User: How does this starting binder sit on its target, a bacterial phosphoribosyl-AMP cyclohydrolase?

Target: MIELKFNEQGLIPAVVQDYKTGEVLMVAYMNKESFEKTLKGKKACFYSRSRKTLWLKGESSGNVQEVKEIYIDCDQDCILVKVKQVGDAACHTGYRSCFYRELKGGTLTVVGEKIFDPEKVYKK

Starting binder: GPPRVFEPSELEGMVIVRLEKRGIVINQAIMDSIFDDVNELAPGPITSAEEAHRVIDEAVRRWLARQ

Predicted complex (target, then binder):
């Protein structure tokens, strides 16, 4: 196993990129266990800081991120995962990418296309 | 129907949308504060949309009340 530089919380950031288009879809964190599960299962598995648990992206929603390539940055403290994003939205705010707002002149402007409205999709 | 477990990112998305509608730019400290309540209200898996909305609405309401 290569030696990754995890932070003081045992986490390493993972940048997730569409393997065909090059679009950056999201950034999340992995711990050692989630990284090992990602390698073995070929599906992106993260550590959720908010729920304090492992989460296999898309396991319940079907919007899995199938791993195509993994890159480690020059000082081994960041991971780039190139994926096939199954489904339309990587972001559960309803957008393809979590980077759907552009900072321009000190103002955030929505520039992404909203694929679904979470408040309408998650009724009852 | 089959049980559906709401993923952490889905719950985070529900928080983000609610705060964006109020013009609030979320950061990690805000998310951590809201999820302290989410995790208290629902320490186990959330398996229905009704439960997810109820838990997220209450956690966001509590956070807004603290502002």

Reply: Its first helix and the preceding loop lie against target Trp55, His92 and Tyr122. Its second helix and the following loop meet target Ser50 and Arg51, while the third helix reaches the target's C-terminal end. All structures and outcomes here are computed predictions, untested by experiment.

User: The first trial makes two binder replacements, p.Gly13Asn and p.Asn39Asp. Gly13 grazes target His92; Asn39 hydrogen-bonds to target Arg51 and the Ser50 backbone. Which ranks higher, variant or start?

Reply: The start is predicted to bind more strongly. The variant has no reliable placement, so contacts cannot explain the loss.

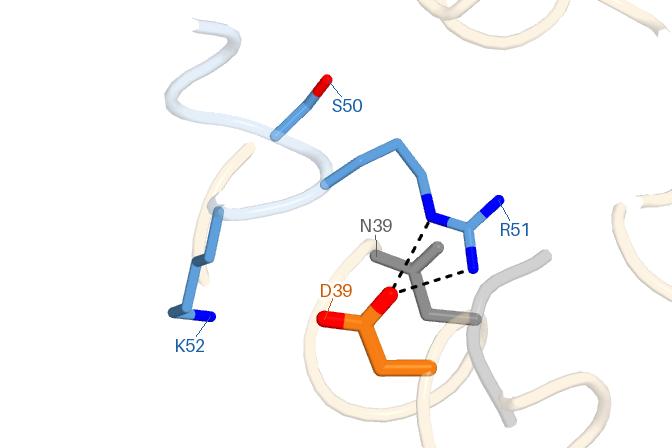
Close-up of p.Asn39Asp with target Ser50, Arg51 and Lys52, with the old side chain gray, the new one orange and target residues blue. These views use one predicted model apiece and draw its polar contacts as dashes; some don't hold up in repeat predictions, and the text doesn't count them.

User: Explain what p.Gly13Ala with p.Asn39Asp does, at those same contacts.

Reply: It impairs predicted binding. Ala13 packs against target His92 and Thr93. Asp39 forms a salt bridge with target Arg51 but loses the Ser50 hydrogen bond, and binder Leu11 and Ala42 let go of Arg51. Aspartate lacks asparagine's hydrogen-bond donor, which may matter more here than complementary charge.

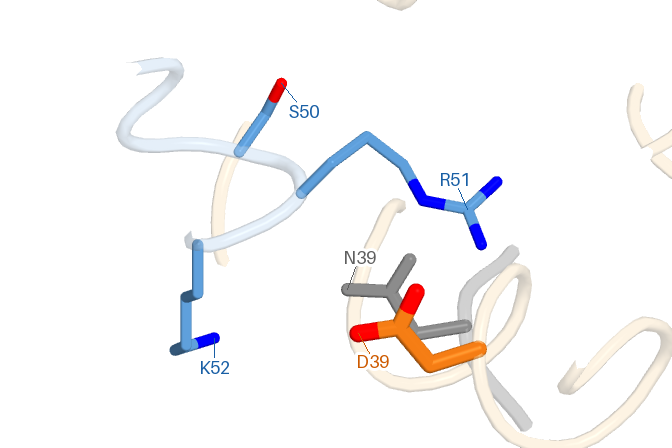
Close-up of p.Asn39Asp with target Ser50, Arg51 and Lys52.

User: What does p.Asn39Asp do to affinity alongside p.Trp63Phe, at a third-helix position without steady target contact?

Reply: Predicted affinity falls sharply, and the binder's placement becomes uncertain. Asp39 is common to all three losses, making it suspect, though it never appears alone.

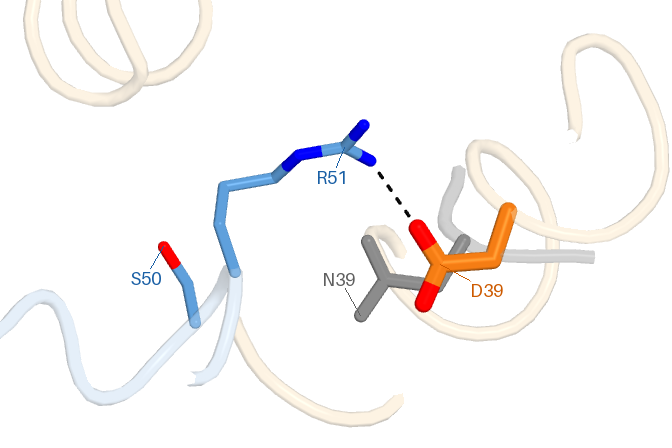
Close-up of p.Asn39Asp with target Ser50 and Arg51.

User: Binder Lys21, in the first helix, packs and forms a salt bridge with target Glu119. Tell me whether p.Lys21Arg affects binding.

Reply: It doesn't appear to in the predictions. Arginine preserves the positive charge and the bridge, plausibly doing the same job. Lysine stays.

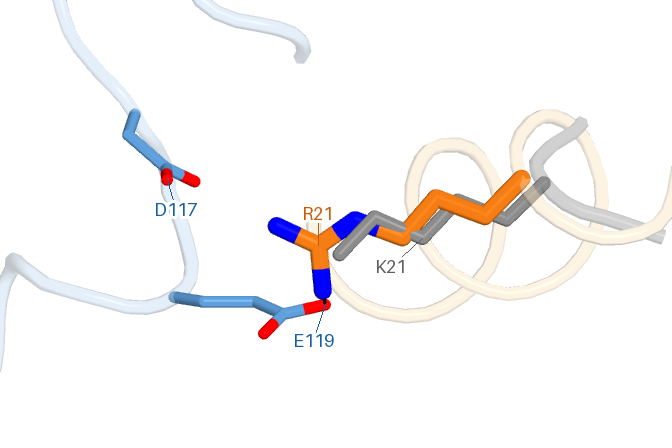
Close-up of p.Lys21Arg with target Asp117 and Glu119.

User: Binder Glu7 hydrogen-bonds to the backbone of target Gly58 and Glu59; binder Arg18 has no steady partner. Rank p.Glu7Asp with p.Arg18Tyr against the start.

Reply: Their predicted binding looks equivalent, so the start stays. The shorter Asp7 gives up those bonds and rests on target Trp55, while Tyr18 finds no partner. Binder Met14 gains contact with target Tyr122, perhaps compensating.

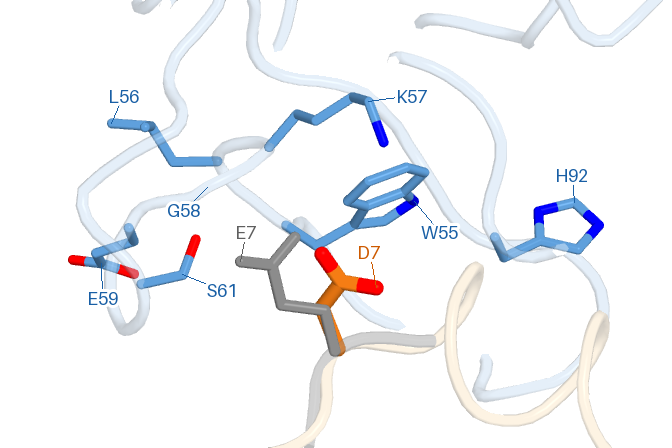
Close-up of p.Glu7Asp with target Trp55, Lys57, Gly58 and Glu59.

User: Explain what p.Gly13Leu does alone, where glycine only brushes target His92.

Reply: It enhances predicted binding, giving the best design so far. Leu13 packs against target His92, Thr93 and Tyr122, probably filling space that glycine leaves empty. Binder Met14 also meets Tyr122, and binder Glu7 gains contacts with target Lys57 and His92.

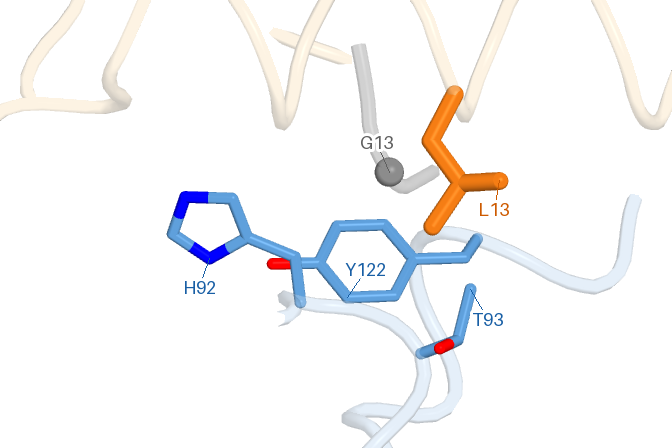
Close-up of p.Gly13Leu with target His92, Thr93 and Tyr122.

User: Binder Val17 now skims target Tyr122 and Lys123, and binder Phe35, in the second helix, lies on target Ser50 and Arg51. What do p.Val17Ala and p.Phe35Val do to affinity?

Reply: They greatly reduce predicted affinity, leaving no dependable pose. Losing the broad ring against target Arg51 is a plausible cause, but both replacements remove hydrophobic bulk and could also loosen the binder's fold.

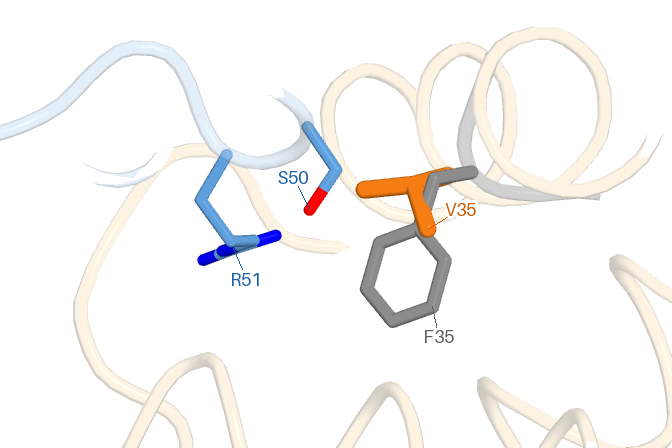
Close-up of p.Phe35Val with target Ser50 and Arg51.

User: Binder Lys21 now hydrogen-bonds to the backbone of target Lys124. Tell me whether p.Lys21Met affects binding.

Reply: Predicted binding is about the same, so it is not kept. Methionine packs against target Lys124 instead, suggesting that this position needs neither the charge nor the hydrogen bond.

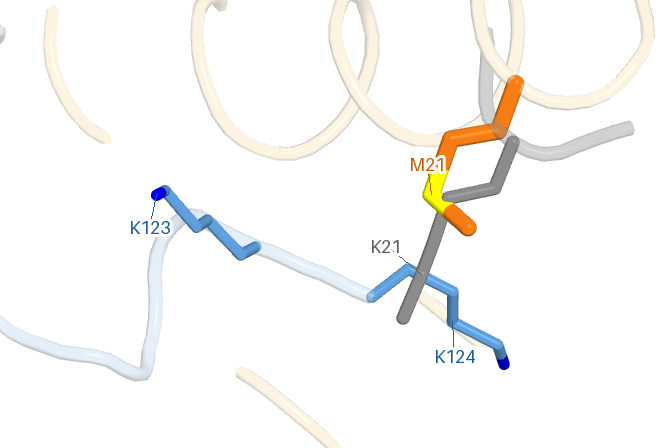
Close-up of p.Lys21Met with target Lys123 and Lys124.

User: Rank p.Ser9Asp with p.Lys21Ala against the best design so far. Binder Ser9 touches target Trp55 and hydrogen-bonds to His92; binder Lys21 still holds the target Lys124 backbone.

Reply: The variant appears stronger in the predictions, and both replacements carry forward. Asp9 keeps serine's contacts, packs on target His92 and adds a salt bridge to target Lys57, while Ala21 has no steady contact. The new charge pair is the likelier explanation, although this trial cannot separate the two.

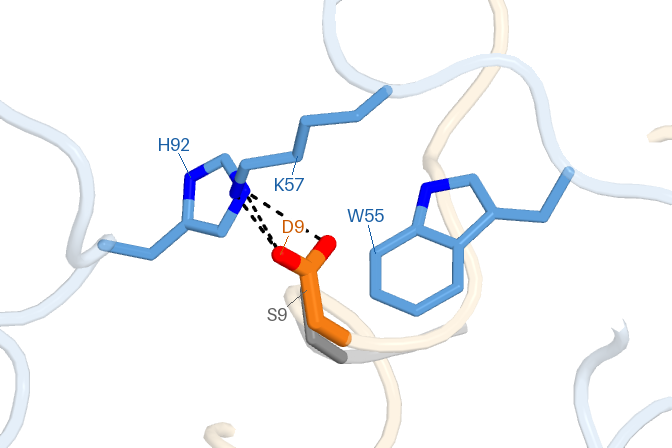
Close-up of p.Ser9Asp with target Trp55, Lys57 and His92.

User: Binder Glu10 packs on target His92 and Tyr122, hydrogen-bonding to the latter; binder Pro43, in a loop, grazes target Arg51. Explain what p.Glu10Tyr with p.Pro43Tyr does.

Reply: It severely impairs predicted binding. Tyr10 keeps the packing without the hydrogen bond, Tyr43 has no steady partner, and binder Leu13 and Met14 lose target Tyr122. The ring at position 10 may crowd them out, or removing proline may unsettle the loop.

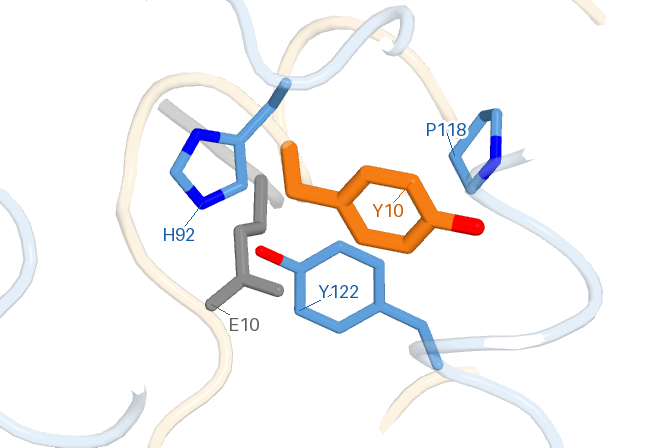
Close-up of p.Glu10Tyr with target His92, Pro118 and Tyr122.

User: What do p.Leu11Phe and p.Arg18Gln do to affinity? Binder Leu11 rests on target Arg51, and binder Arg18 lightly touches target Tyr122 and Lys124.

Reply: Predicted affinity drops steeply. Phe11 still meets target Arg51, and Gln18 holds nothing steadily. Binder Glu7 loses some grip on target Gly58 and Glu59, and binder Met14 leaves target Tyr122. The bulkier phenylalanine may shift the first helix, though Gln18 could contribute.

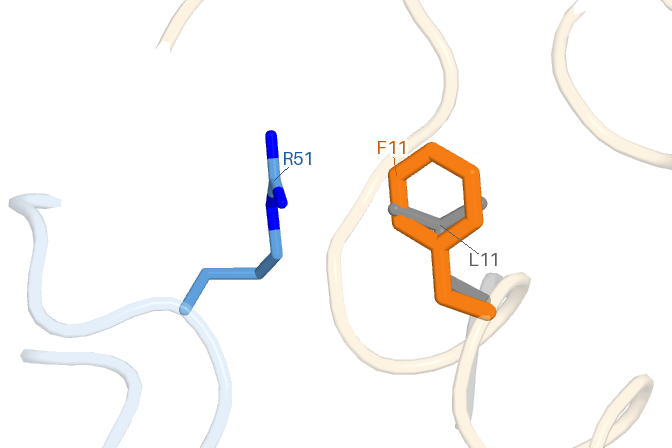
Close-up of p.Leu11Phe with target Arg51.

User: Tell me whether p.Glu10Lys with p.Leu11Asp affects binding. Again, Glu10 lies against target His92 and Tyr122, and Leu11 against target Arg51.

Reply: It seems to: predicted binding weakens greatly. Asp11 forms a salt bridge with target Arg51, and Lys10 keeps the packing but not the hydrogen bond. Binder Leu13 and Met14 again lose target Tyr122. A new charge pair apparently cannot make up for disturbed hydrophobic packing.

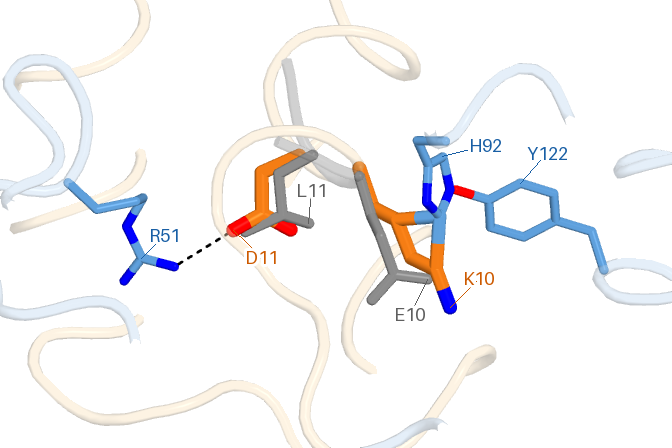
Close-up of p.Glu10Lys and p.Leu11Asp with target Arg51, His92 and Tyr122.

User: Binder Glu7 hydrogen-bonds to target Trp55 and the Gly58 and Glu59 backbone; binder Asp9 engages target Trp55, Lys57 and His92. Rank p.Glu7Asp with p.Asp9Phe.

Reply: The best design so far is predicted to bind far more strongly. Asp7 loses the backbone bonds but reaches target His92. Phe9 packs against target Trp55, Cys91, His92 and Cys98, giving up the salt bridge and hydrogen bond. Since Asp7 was tolerated earlier, phenylalanine is the likelier cause.

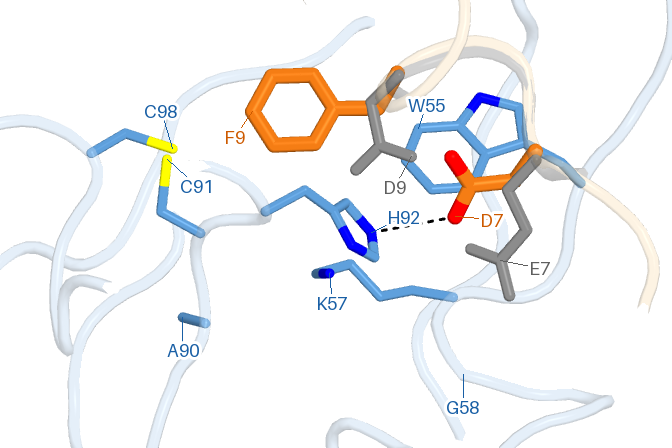
Close-up of p.Glu7Asp and p.Asp9Phe with target Trp55, Lys57, Cys91, His92 and Cys98.

User: Explain what p.Asp9Tyr with p.Arg18Asn does, given Asp9's bridge to target Lys57 and Arg18's light touch on target Tyr122 and Lys124.

Reply: It badly impairs predicted binding. Tyr9 packs on target Trp55, Cys91 and His92 without aspartate's polar bonds, Asn18 has no steady contact, and binder Glu7 loses part of its hold. Both aromatic trials suggest that position 9 suits a small polar residue, though each includes another replacement.

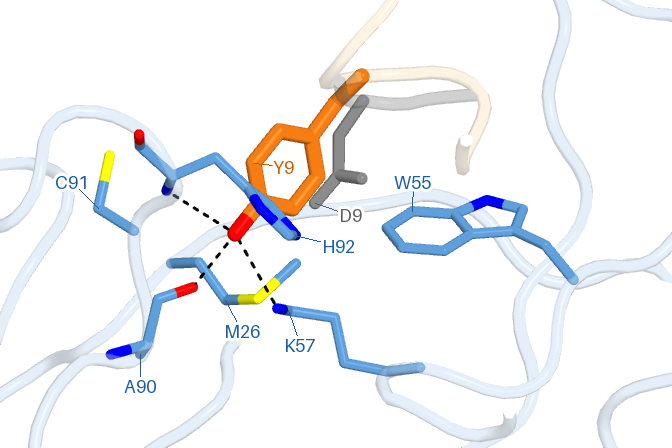
Close-up of p.Asp9Tyr with target Trp55, Lys57, Cys91 and His92.

User: What do p.Glu7Asp and p.Leu13Gly do to affinity? Glu7 holds target Trp55, Gly58 and Glu59, and Leu13 covers target His92, Thr93 and Tyr122.

Reply: They reduce predicted affinity. Asp7 retains packing on target Trp55 and the bond to Gly58, while Gly13 scarcely reaches target His92. Undoing leucine's earlier gain probably explains much of the loss.

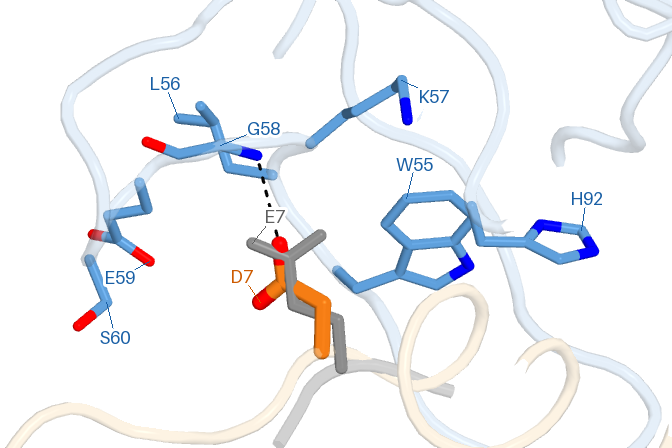
Close-up of p.Glu7Asp with target Trp55, Gly58, Glu59 and His92.

User: Binder Ile30 and Asp32, in the second helix, have no steady target contacts. Tell me whether p.Ile30Asp with p.Asp32Glu affects binding.

Reply: It seems to: predicted binding improves, and both carry forward. The longer Glu32 packs against target Arg49, while Asp30 remains out of contact. Extra reach and added negative charge near a basic loop may both help; neither replacement is tried alone.

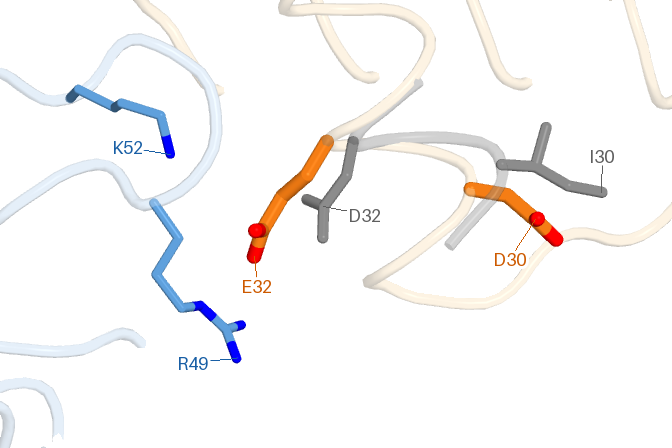
Close-up of p.Asp32Glu and p.Ile30Asp with target Arg49 and Lys52.

User: Rank p.Glu10Met against the best design so far, where Glu10 packs on target His92 and Tyr122 and hydrogen-bonds to Tyr122.

Reply: They look equivalent in the predictions, so glutamate stays. Met10 packs against target Val121 and Tyr122, and binder Leu13 gains target Pro118. The hydrogen bond thus seems dispensable. Unlike the tyrosine and lysine variants, this one preserves the neighbors' packing on Tyr122.

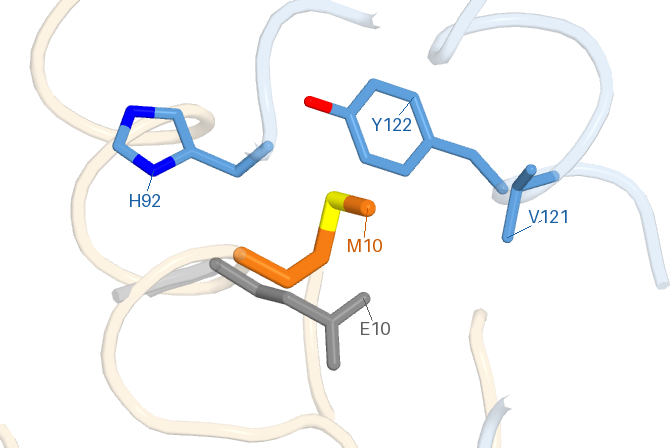
Close-up of p.Glu10Met with target His92, Val121 and Tyr122.

User: Explain what p.Leu13Ile does, where leucine meets target His92, Thr93 and Tyr122.

Reply: It leaves predicted binding essentially unchanged and is not kept. Ile13 holds target His92 and Tyr122 but misses Thr93, while binder Arg18 and His53 gain contacts with Tyr122. Similar hydrophobic bulk seems to suffice.

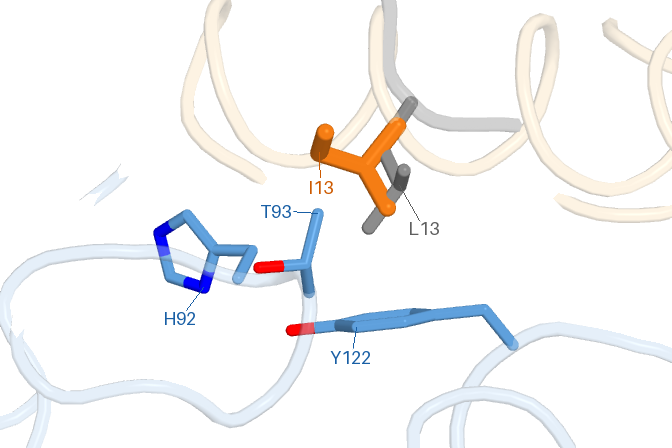
Close-up of p.Leu13Ile with target His92, Thr93 and Tyr122.

User: Which design is best overall, and what does this target want?

Reply: The best carries p.Ser9Asp, p.Gly13Leu, p.Lys21Ala, p.Ile30Asp and p.Asp32Glu. It has a confidently modelled interface and far stronger predicted binding than the start.

Final binder: GPPRVFEPDELELMVIVRLEARGIVINQADMESIFDDVNELAPGPITSAEEAHRVIDEAVRRWLARQ

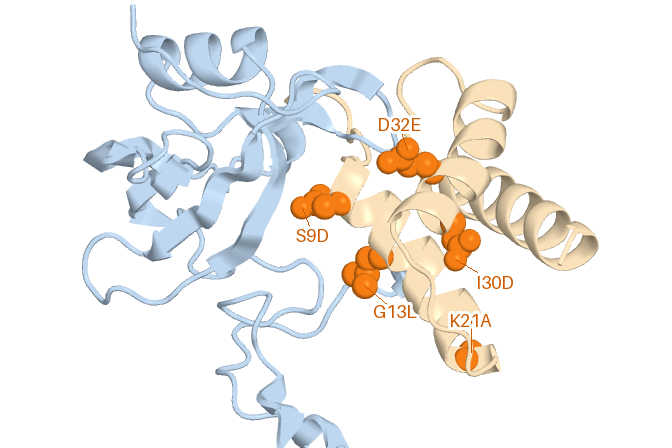
The whole final complex, with the target pale blue, the binder pale orange and side chains that differ from the start as orange spheres.

The predictions favor leucine or isoleucine at binder position 13, against target His92 and Tyr122; this is the clearest lesson, resting on single replacements. They also favor aspartate at binder position 9, beside target Lys57, and glutamate at 32, reaching target Arg49, though both arrive with partners. Around target Ser50 and Arg51, they favor keeping binder Leu11 and Phe35 for packing and Asn39 for hydrogen bonding. Binder position 10 accepts glutamate or methionine, and position 21 is permissive.

The paired trials argue against aromatic rings at binder positions 9 to 11, shrinking binder Phe35, and placing aspartate at 11 or 39 to pair with target Arg51. Added contacts tend to fare poorly in these predictions when they cost the first helix its packing on target Tyr122.